User: The target is the bacterial small ribosomal subunit protein bS20, and the binder is a nanobody. What is its site like?

Target sequence: MPNTRQAKKRMRRDAKRRLRNRYHLSRMRTYIKNFRRMIENGEIDKAKEYINEVISVIYHTAAKGVIHKNEAARRASRVYKLLNKALQQQQAQA

Starting nanobody: EVQLVESGGGLVQPGGSLRLSCAASGFTFSLAIMYWVRQAPGKGLEWVSEIDSDGNFIKYADSVEGRFTISRDNAKNTLYLQMNSLRPEDTAVYYCAKFDGKFFPSFLASLSRGQGTLVTVSS

A model of the two together, with the target as the first chain:
Amino acid sequence: MPNTRQAKKRMRRDAKRRLRNRYHLSRMRTYIKNFRRMIENGEIDKAKEYINEVISVIYHTAAKGVIHKNEAARRASRVYKLLNKALQQQQAQA
Amino acid sequence: EVQLVESGGGLVQPGGSLRLSCAASGFTFSLAIMYWVRQAPGKGLEWVSEIDSDGNFIKYADSVEGRFTISRDNAKNTLYLQMNSLRPEDTAVYYCAKFDGKFFPSFLASLSRGQGTLVTVSS
């Protein structure tokens, strides 16, 4: 049976880490969602600037160890693809 | 062009306070996540603090939490760092920074920075 003092310390540390990770994940998802909405609403010029912030949050979330670098790369790639598709559609309809 | 101009550095005794400012231009400041990073003599860059576009998300390095306060004034395009209870290990060039969209091997290397302002904490 583990030492109750050590078990309590581990539980508090794990809870703090879990909350920190949720906070960073929630922030990242919100930035991606906002970016998607900008594109859906036709705010392509705004999205072109906002993508920098989305990439920054994705990158920094990985640097904090909250997500693996491979997940960050996949998410960043998807965000860039979404913008590029929107730019091509805008060009085709001009 | 992104322009970031830091000011407010100087010489201060341990336990003292300084308030750093950063004037920003060349981008939509109110959409940007802003960062403070620092570089101690002979050392690499260290992330200090960040604040999202509307101030709802604020984070600090463990080494400065409780002593430093980041803030922004989107109407003035200005970023601030209030530094209290300064220690000799806080001595560094402090940079205001933002992500400029270029992807580099490390997050800190990917940030666009100003010229920096020197903070020296010494008796």

Advisor: The site is a helical surface where the target's aromatic Y23, Y31 and Y59 mix with charged and polar residues such as R27, E49, E53, S56 and H60. Every structure and binding effect described here is a model prediction, not an experimental finding. Residues are numbered sequentially along each chain, without an antibody numbering scheme.

User: How does E50S, in the binder's CDR2 loop, affect recognition of the target?

Advisor: Recognition is predicted to suffer. Binder E50 forms a salt bridge with target R27, which serine cannot do. The variant has no reliable modelled placement, so it is unclear whether the cost comes from losing glutamate or from introducing serine. The starting design stays.

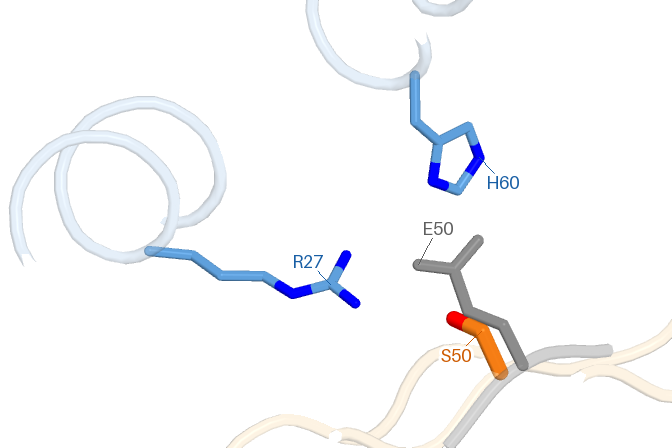
E50S is shown with the old side chain in gray, the new one in orange, and target R27 and H60 in blue. Here and below, any dashes link polar atoms that lie close in one sampled model; the description keeps to bonds found in a majority of the models.

User: What would you expect if F107L were applied in CDR3?

Advisor: Expect weaker binding, likely. Binder F107 rests against target Y59 and H60, while the leucine variant's position is uncertain. A flat ring may suit those two rings better than a smaller, branched side chain does. The edit is dropped.

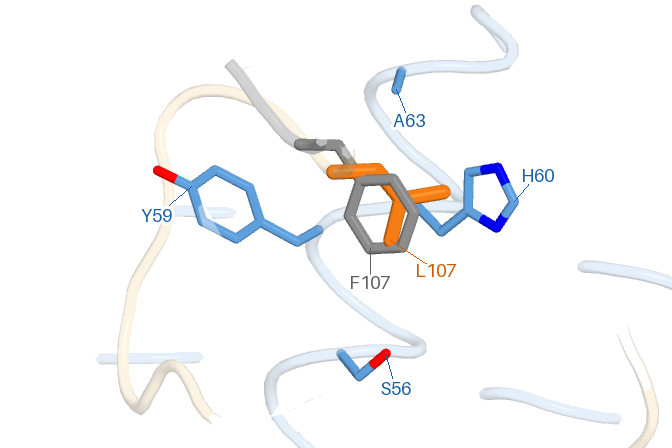
F107L is laid onto the earlier design's pose beside target S56, Y59, H60 and A63.

User: Would L31K, in CDR1, hurt how the binder sticks?

Advisor: Yes, it's predicted to hurt. Binder L31 lies against target K46 and E49. Lysine could in principle pair with the glutamate, but it may also be repelled by K46, and no dependable structure emerges to settle the matter. Leucine stays.

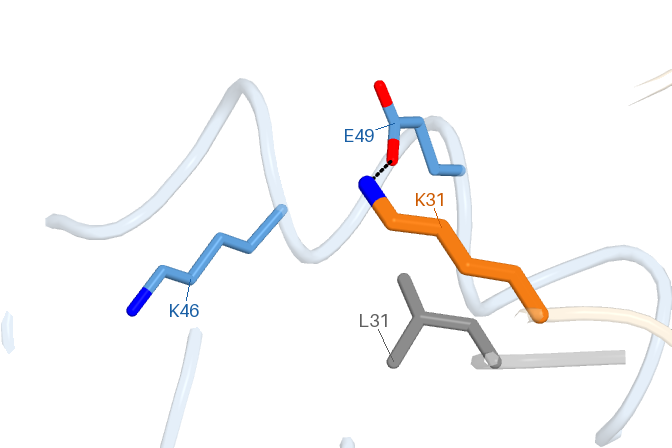
L31K appears with target K46 and E49.

User: What do F99W and S106N, both in CDR3, do to recognition?

Advisor: Predicted recognition gets worse. Binder F99 packs against target N52 and S56, whereas binder S106 has no consistent partner on the target. The new contacts are unresolved. Tryptophan may be too bulky here, but this trial cannot separate the edits, and neither is kept.

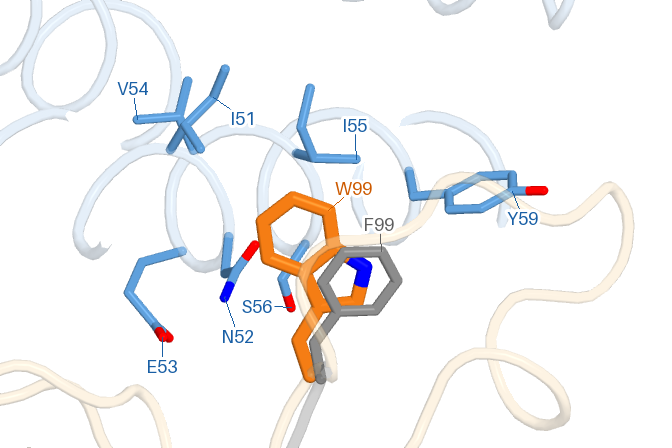
F99W is overlaid on the earlier design's pose, among target residues including N52, I55, S56 and Y59.

User: What should I expect from L31Q together with F107L?

Advisor: Expect weaker binding than the start. The pair replaces the binder's leucine beside target K46 and E49 and its ring against Y59 and H60, leaving no clear bound arrangement. F107L is already unfavorable alone, so glutamine's own effect is unknown. Both are set aside.

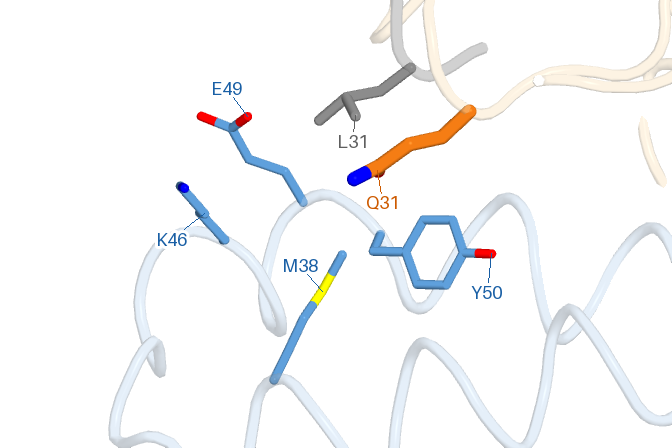
L31Q is shown near target M38, K46, E49 and Y50.

User: Would K59T, in CDR2, hurt binding?

Advisor: No, it's predicted to help, actually. Binder K59 touches target Y23, and threonine touches both Y23 and H24. A shorter, uncharged side chain may sit more easily beside this arginine-rich stretch of the target. The K59T variant becomes the best design so far.

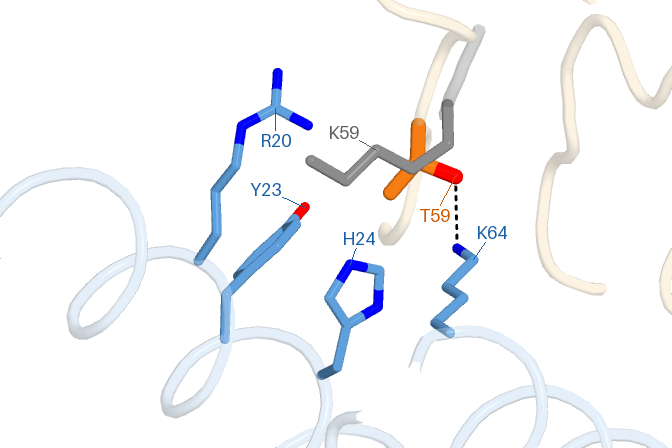
K59T is drawn with target R20, Y23, H24 and K64.

User: On that design, how do the CDR2 edits N56S and F57T affect recognition?

Advisor: Recognition suffers in the prediction. Binder F57 spans target Y23, H24 and R27, while threonine keeps Y23 and R27 but loses H24. Binder N56 only grazes Y23, and serine makes no lasting contact. Losing the broad ring is a plausible cause, though the edits are not isolated. Neither carries forward.

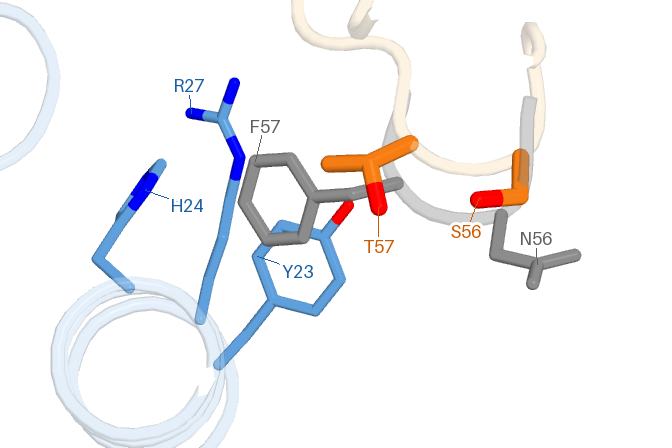
F57T and N56S appear beside target Y23, H24 and R27.

User: What would you expect from A32S in CDR1 with F57I in CDR2?

Advisor: Expect much weaker binding. Binder A32 just brushes target E53, while F57 covers target Y23, H24 and R27. The variant cannot be placed with confidence. Isoleucine is hydrophobic but lacks a flat face, which may matter, although A32S could share the blame. Both are discarded.

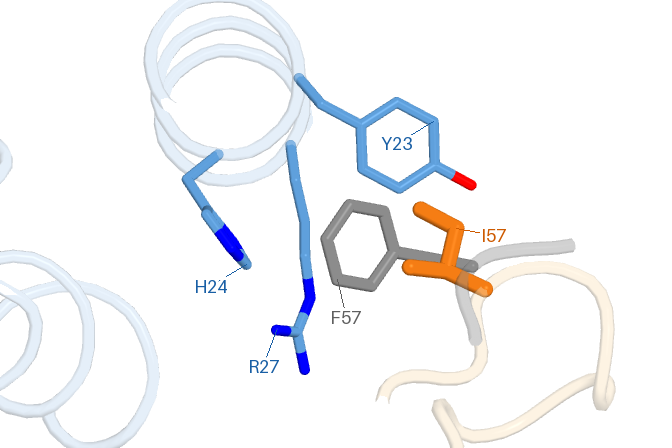
F57I is shown with target Y23, H24 and R27.

User: Would I33R, in CDR1, hurt how the binder sticks?

Advisor: Yes, it's predicted to hurt badly. Binder I33 nestles against target Y31 and E53, and its backbone hydrogen-bonds to E53. Arginine might seem a natural partner for that glutamate, but no trustworthy pose results. A long, charged side chain probably fits poorly in this close packing, so isoleucine remains.

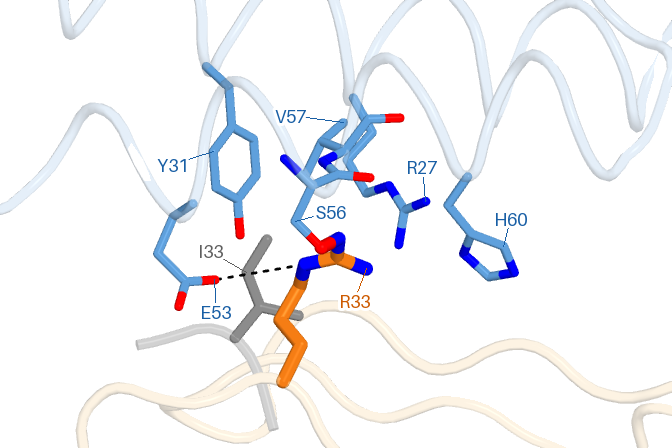
I33R is drawn among target R27, Y31, E53, S56, V57 and H60.

User: Help me understand the effect of F107K on recognition.

Advisor: Predicted recognition falls sharply. In the best design so far, binder F107 sits against target S56 and H60. Lysine's contacts are uncertain, but it removes the ring and brings a charge that may be costly to shield from water. The edit is not kept.

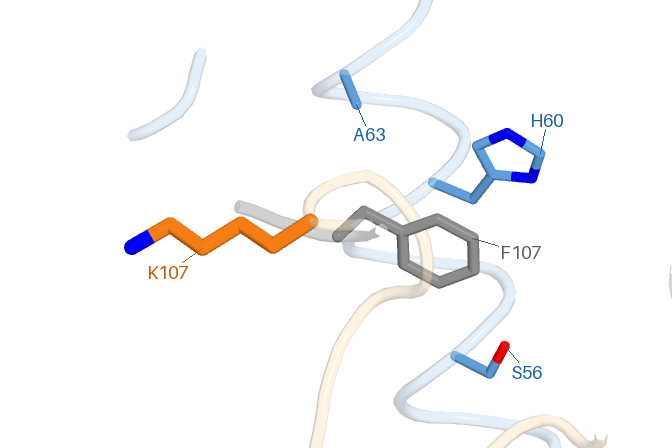
F107K is laid onto the earlier design's pose with target S56, H60 and A63.

User: And what would you expect from F107R?

Advisor: Expect far weaker binding here too. Arginine has a flat end group, yet the model finds no convincing replacement for phenylalanine's packing against target S56 and H60. Taken with leucine and lysine, this suggests a preference for an uncharged aromatic ring. Binder F107 stays.

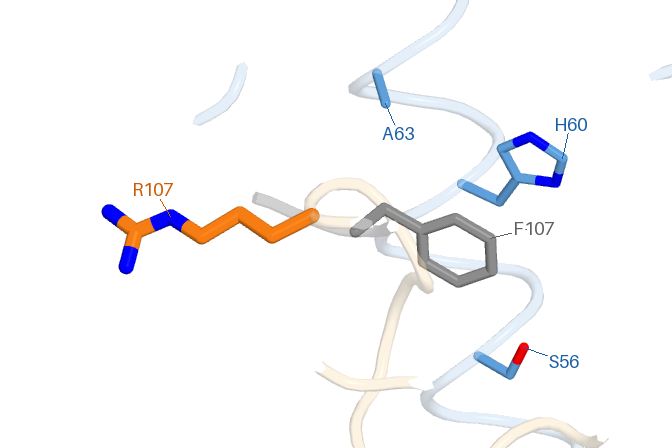
F107R is overlaid on the earlier design's pose beside target S56, H60 and A63.

User: Would Y35N, in CDR1, hurt binding?

Advisor: Yes, the prediction is that it hurts. Binder Y35 hydrogen-bonds to target S56. Asparagine can also form hydrogen bonds, but it may be too short to bridge the same gap, though its placement is too doubtful to confirm that. Tyrosine is retained.

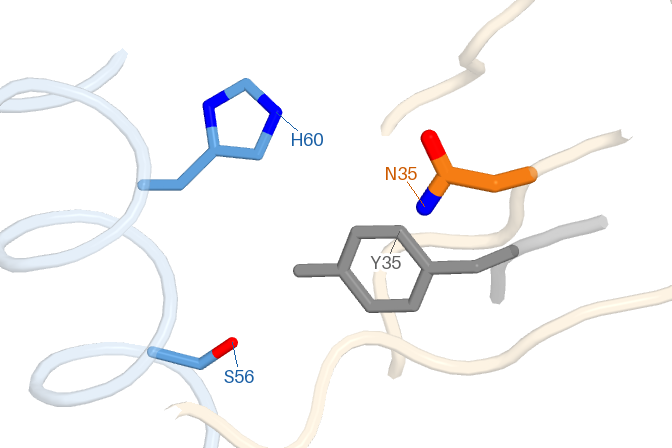
Y35N appears with target S56 and H60.

User: How does F57E change recognition?

Advisor: Modelled recognition declines. Binder F57 lies across target Y23, H24 and R27. Glutamate could offer R27 a salt bridge, but no settled arrangement shows one. This single edit supports the inference that the ring's broad surface is useful here, and F57 stays.

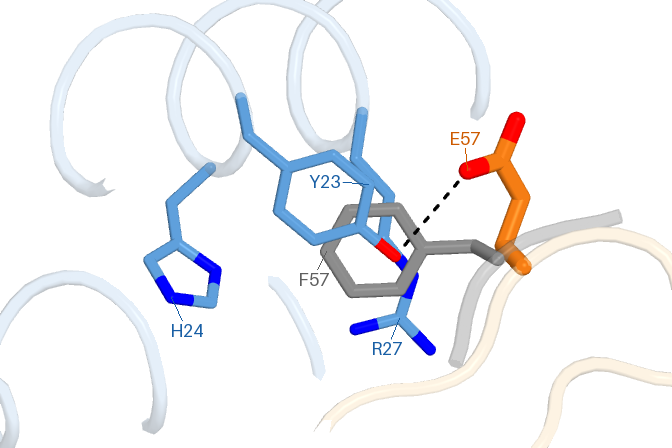
F57E is shown beside target Y23, H24 and R27.

User: What would you expect if I33P were applied?

Advisor: Expect weaker binding, probably. Binder I33 meets target Y31 and E53 and makes a backbone hydrogen bond to E53. Proline lacks a backbone NH and restricts the loop's shape, so it could disturb both the bond and the packing. Its own contacts are unresolved, and it is dropped.

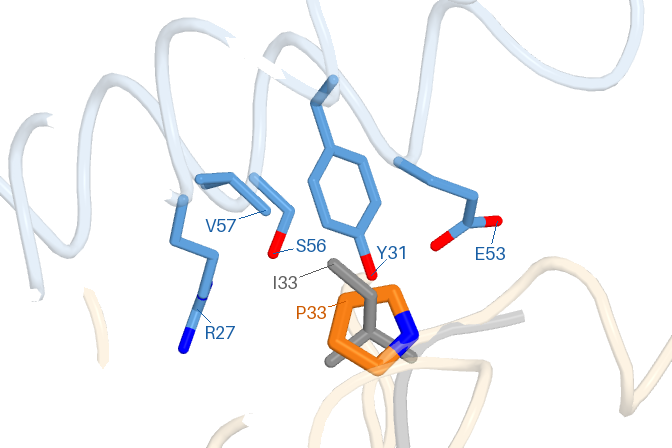
I33P is drawn with target R27, Y31, E53, S56 and V57.

User: Would F27L, in CDR1, hurt how the binder sticks?

Advisor: No, it's expected to help. Binder F27 only skims target E49, and leucine has no regular target contact, so local contacts don't explain the gain. Elsewhere, binder L31 picks up packing against E49, and the backbones of binder F99 and G101 gain hydrogen bonds to target N52. The loops may settle differently. F27L joins K59T in the best design so far.

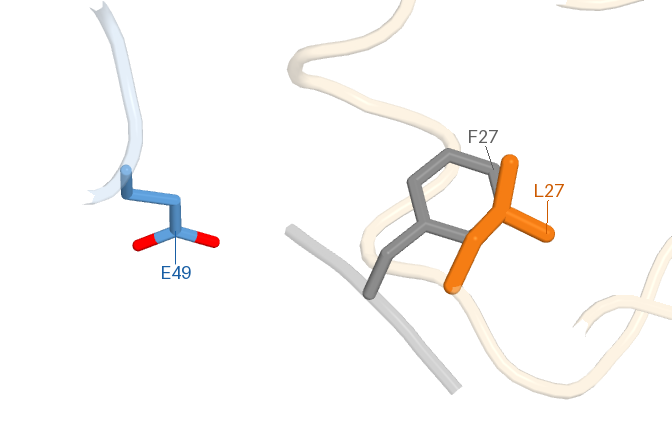
F27L is shown with target E49.

User: What effect does G101N, in CDR3, have on recognition?

Advisor: Recognition is predicted to improve. Asparagine keeps glycine's backbone hydrogen bond to target N52 and also packs against that residue. The added contact may outweigh a loss elsewhere, as binder F103 no longer rests on target Y59. G101N is carried forward.

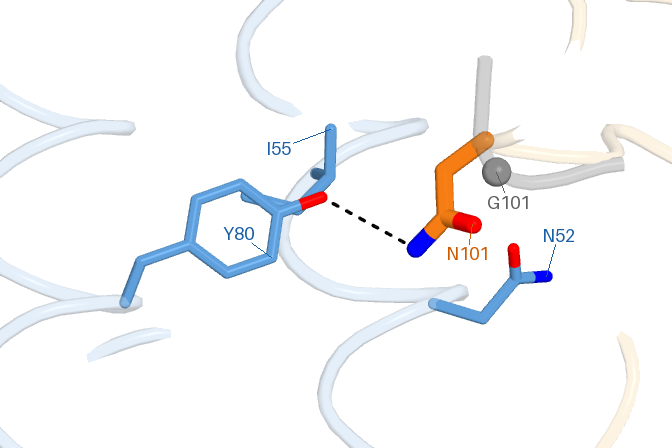
G101N appears beside target N52, I55 and Y80.

User: What would you expect from E50A and T59A together in CDR2?

Advisor: Expect stronger binding, probably. In the best design so far, binder E50 forms salt bridges with target R27 and K64, and both packs against and hydrogen-bonds to H60. Binder T59 touches target Y23 and H24 and hydrogen-bonds to K64. The alanines give up nearly all of this, with A50 only brushing H60 and A59 only brushing H24.

Meanwhile, binder I58 gains a backbone hydrogen bond to target Y23, and binder F107 gains packing against target A63. Small side chains may let their neighbors fit better while avoiding the cost of burying polar groups. Both edits are kept, but neither can take the credit alone, particularly as E50S is unfavorable in the starting design.

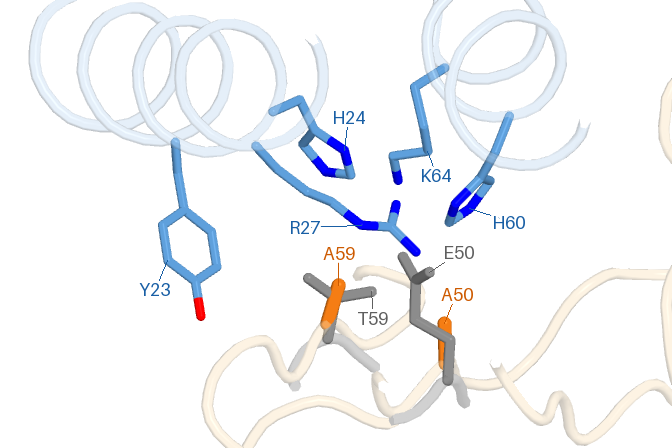
E50A and T59A are shown with target Y23, H24, R27, H60 and K64.

User: Which design ranks best overall?

Advisor: It is the one that differs from the start by F27L, E50A, K59A and G101N. Its predicted binding is far better than the starting design's, and its interface is modelled with confidence.

Its sequence is: EVQLVESGGGLVQPGGSLRLSCAASGLTFSLAIMYWVRQAPGKGLEWVSAIDSDGNFIAYADSVEGRFTISRDNAKNTLYLQMNSLRPEDTAVYYCAKFDNKFFPSFLASLSRGQGTLVTVSS

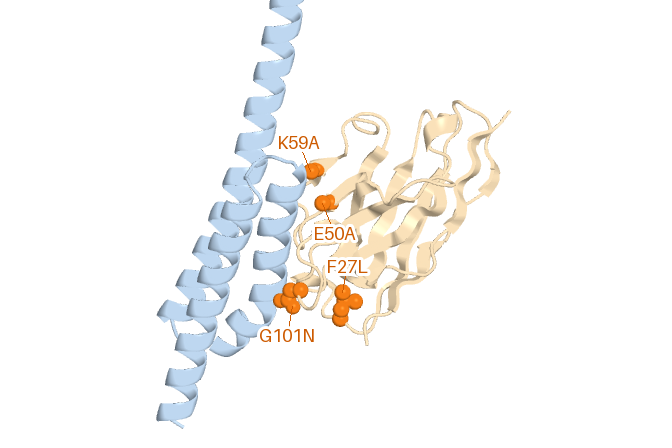
The whole complex shows the target in pale blue, the binder in pale orange, and the side chains that differ from the start as orange spheres.

User: So what does this target want from a binder?

Advisor: The predictions favor aromatic and hydrophobic side chains spread along the helices. Binder F57 covers target Y23, H24 and R27, binder F107 meets Y59, H60 and A63, and binder I33 fits against Y31 and E53. Binder Y35 has the reach to hydrogen-bond to target S56. Single edits support all four choices. Binder F99 adds packing against target I55, S56 and Y59, as does framework W47 against H60 and K64, though neither is probed alone.

Polar contacts complete the modelled interface. The binder's backbone hydrogen-bonds to the target from I33 to E53, from I58 to Y23, and from F99 and N101 to N52. Asparagine is favored over glycine at binder position 101, where it also bonds to target Y80. Binder D52, D62 and K98 form salt bridges with target R27, R20 and E53 respectively, and binder T28 hydrogen-bonds to E49, but no trial varies those four.

The predictions also favor alanines as a pair at binder positions 50 and 59, and leucine at 27, which seems to act indirectly. They argue against lysine at 31, arginine or proline at 33, a short asparagine at 35, and giving up the rings at 57 or 107. Across these trials, trading a hydrophobic contact for a charge is predicted to weaken binding, even with an opposite charge nearby on the target.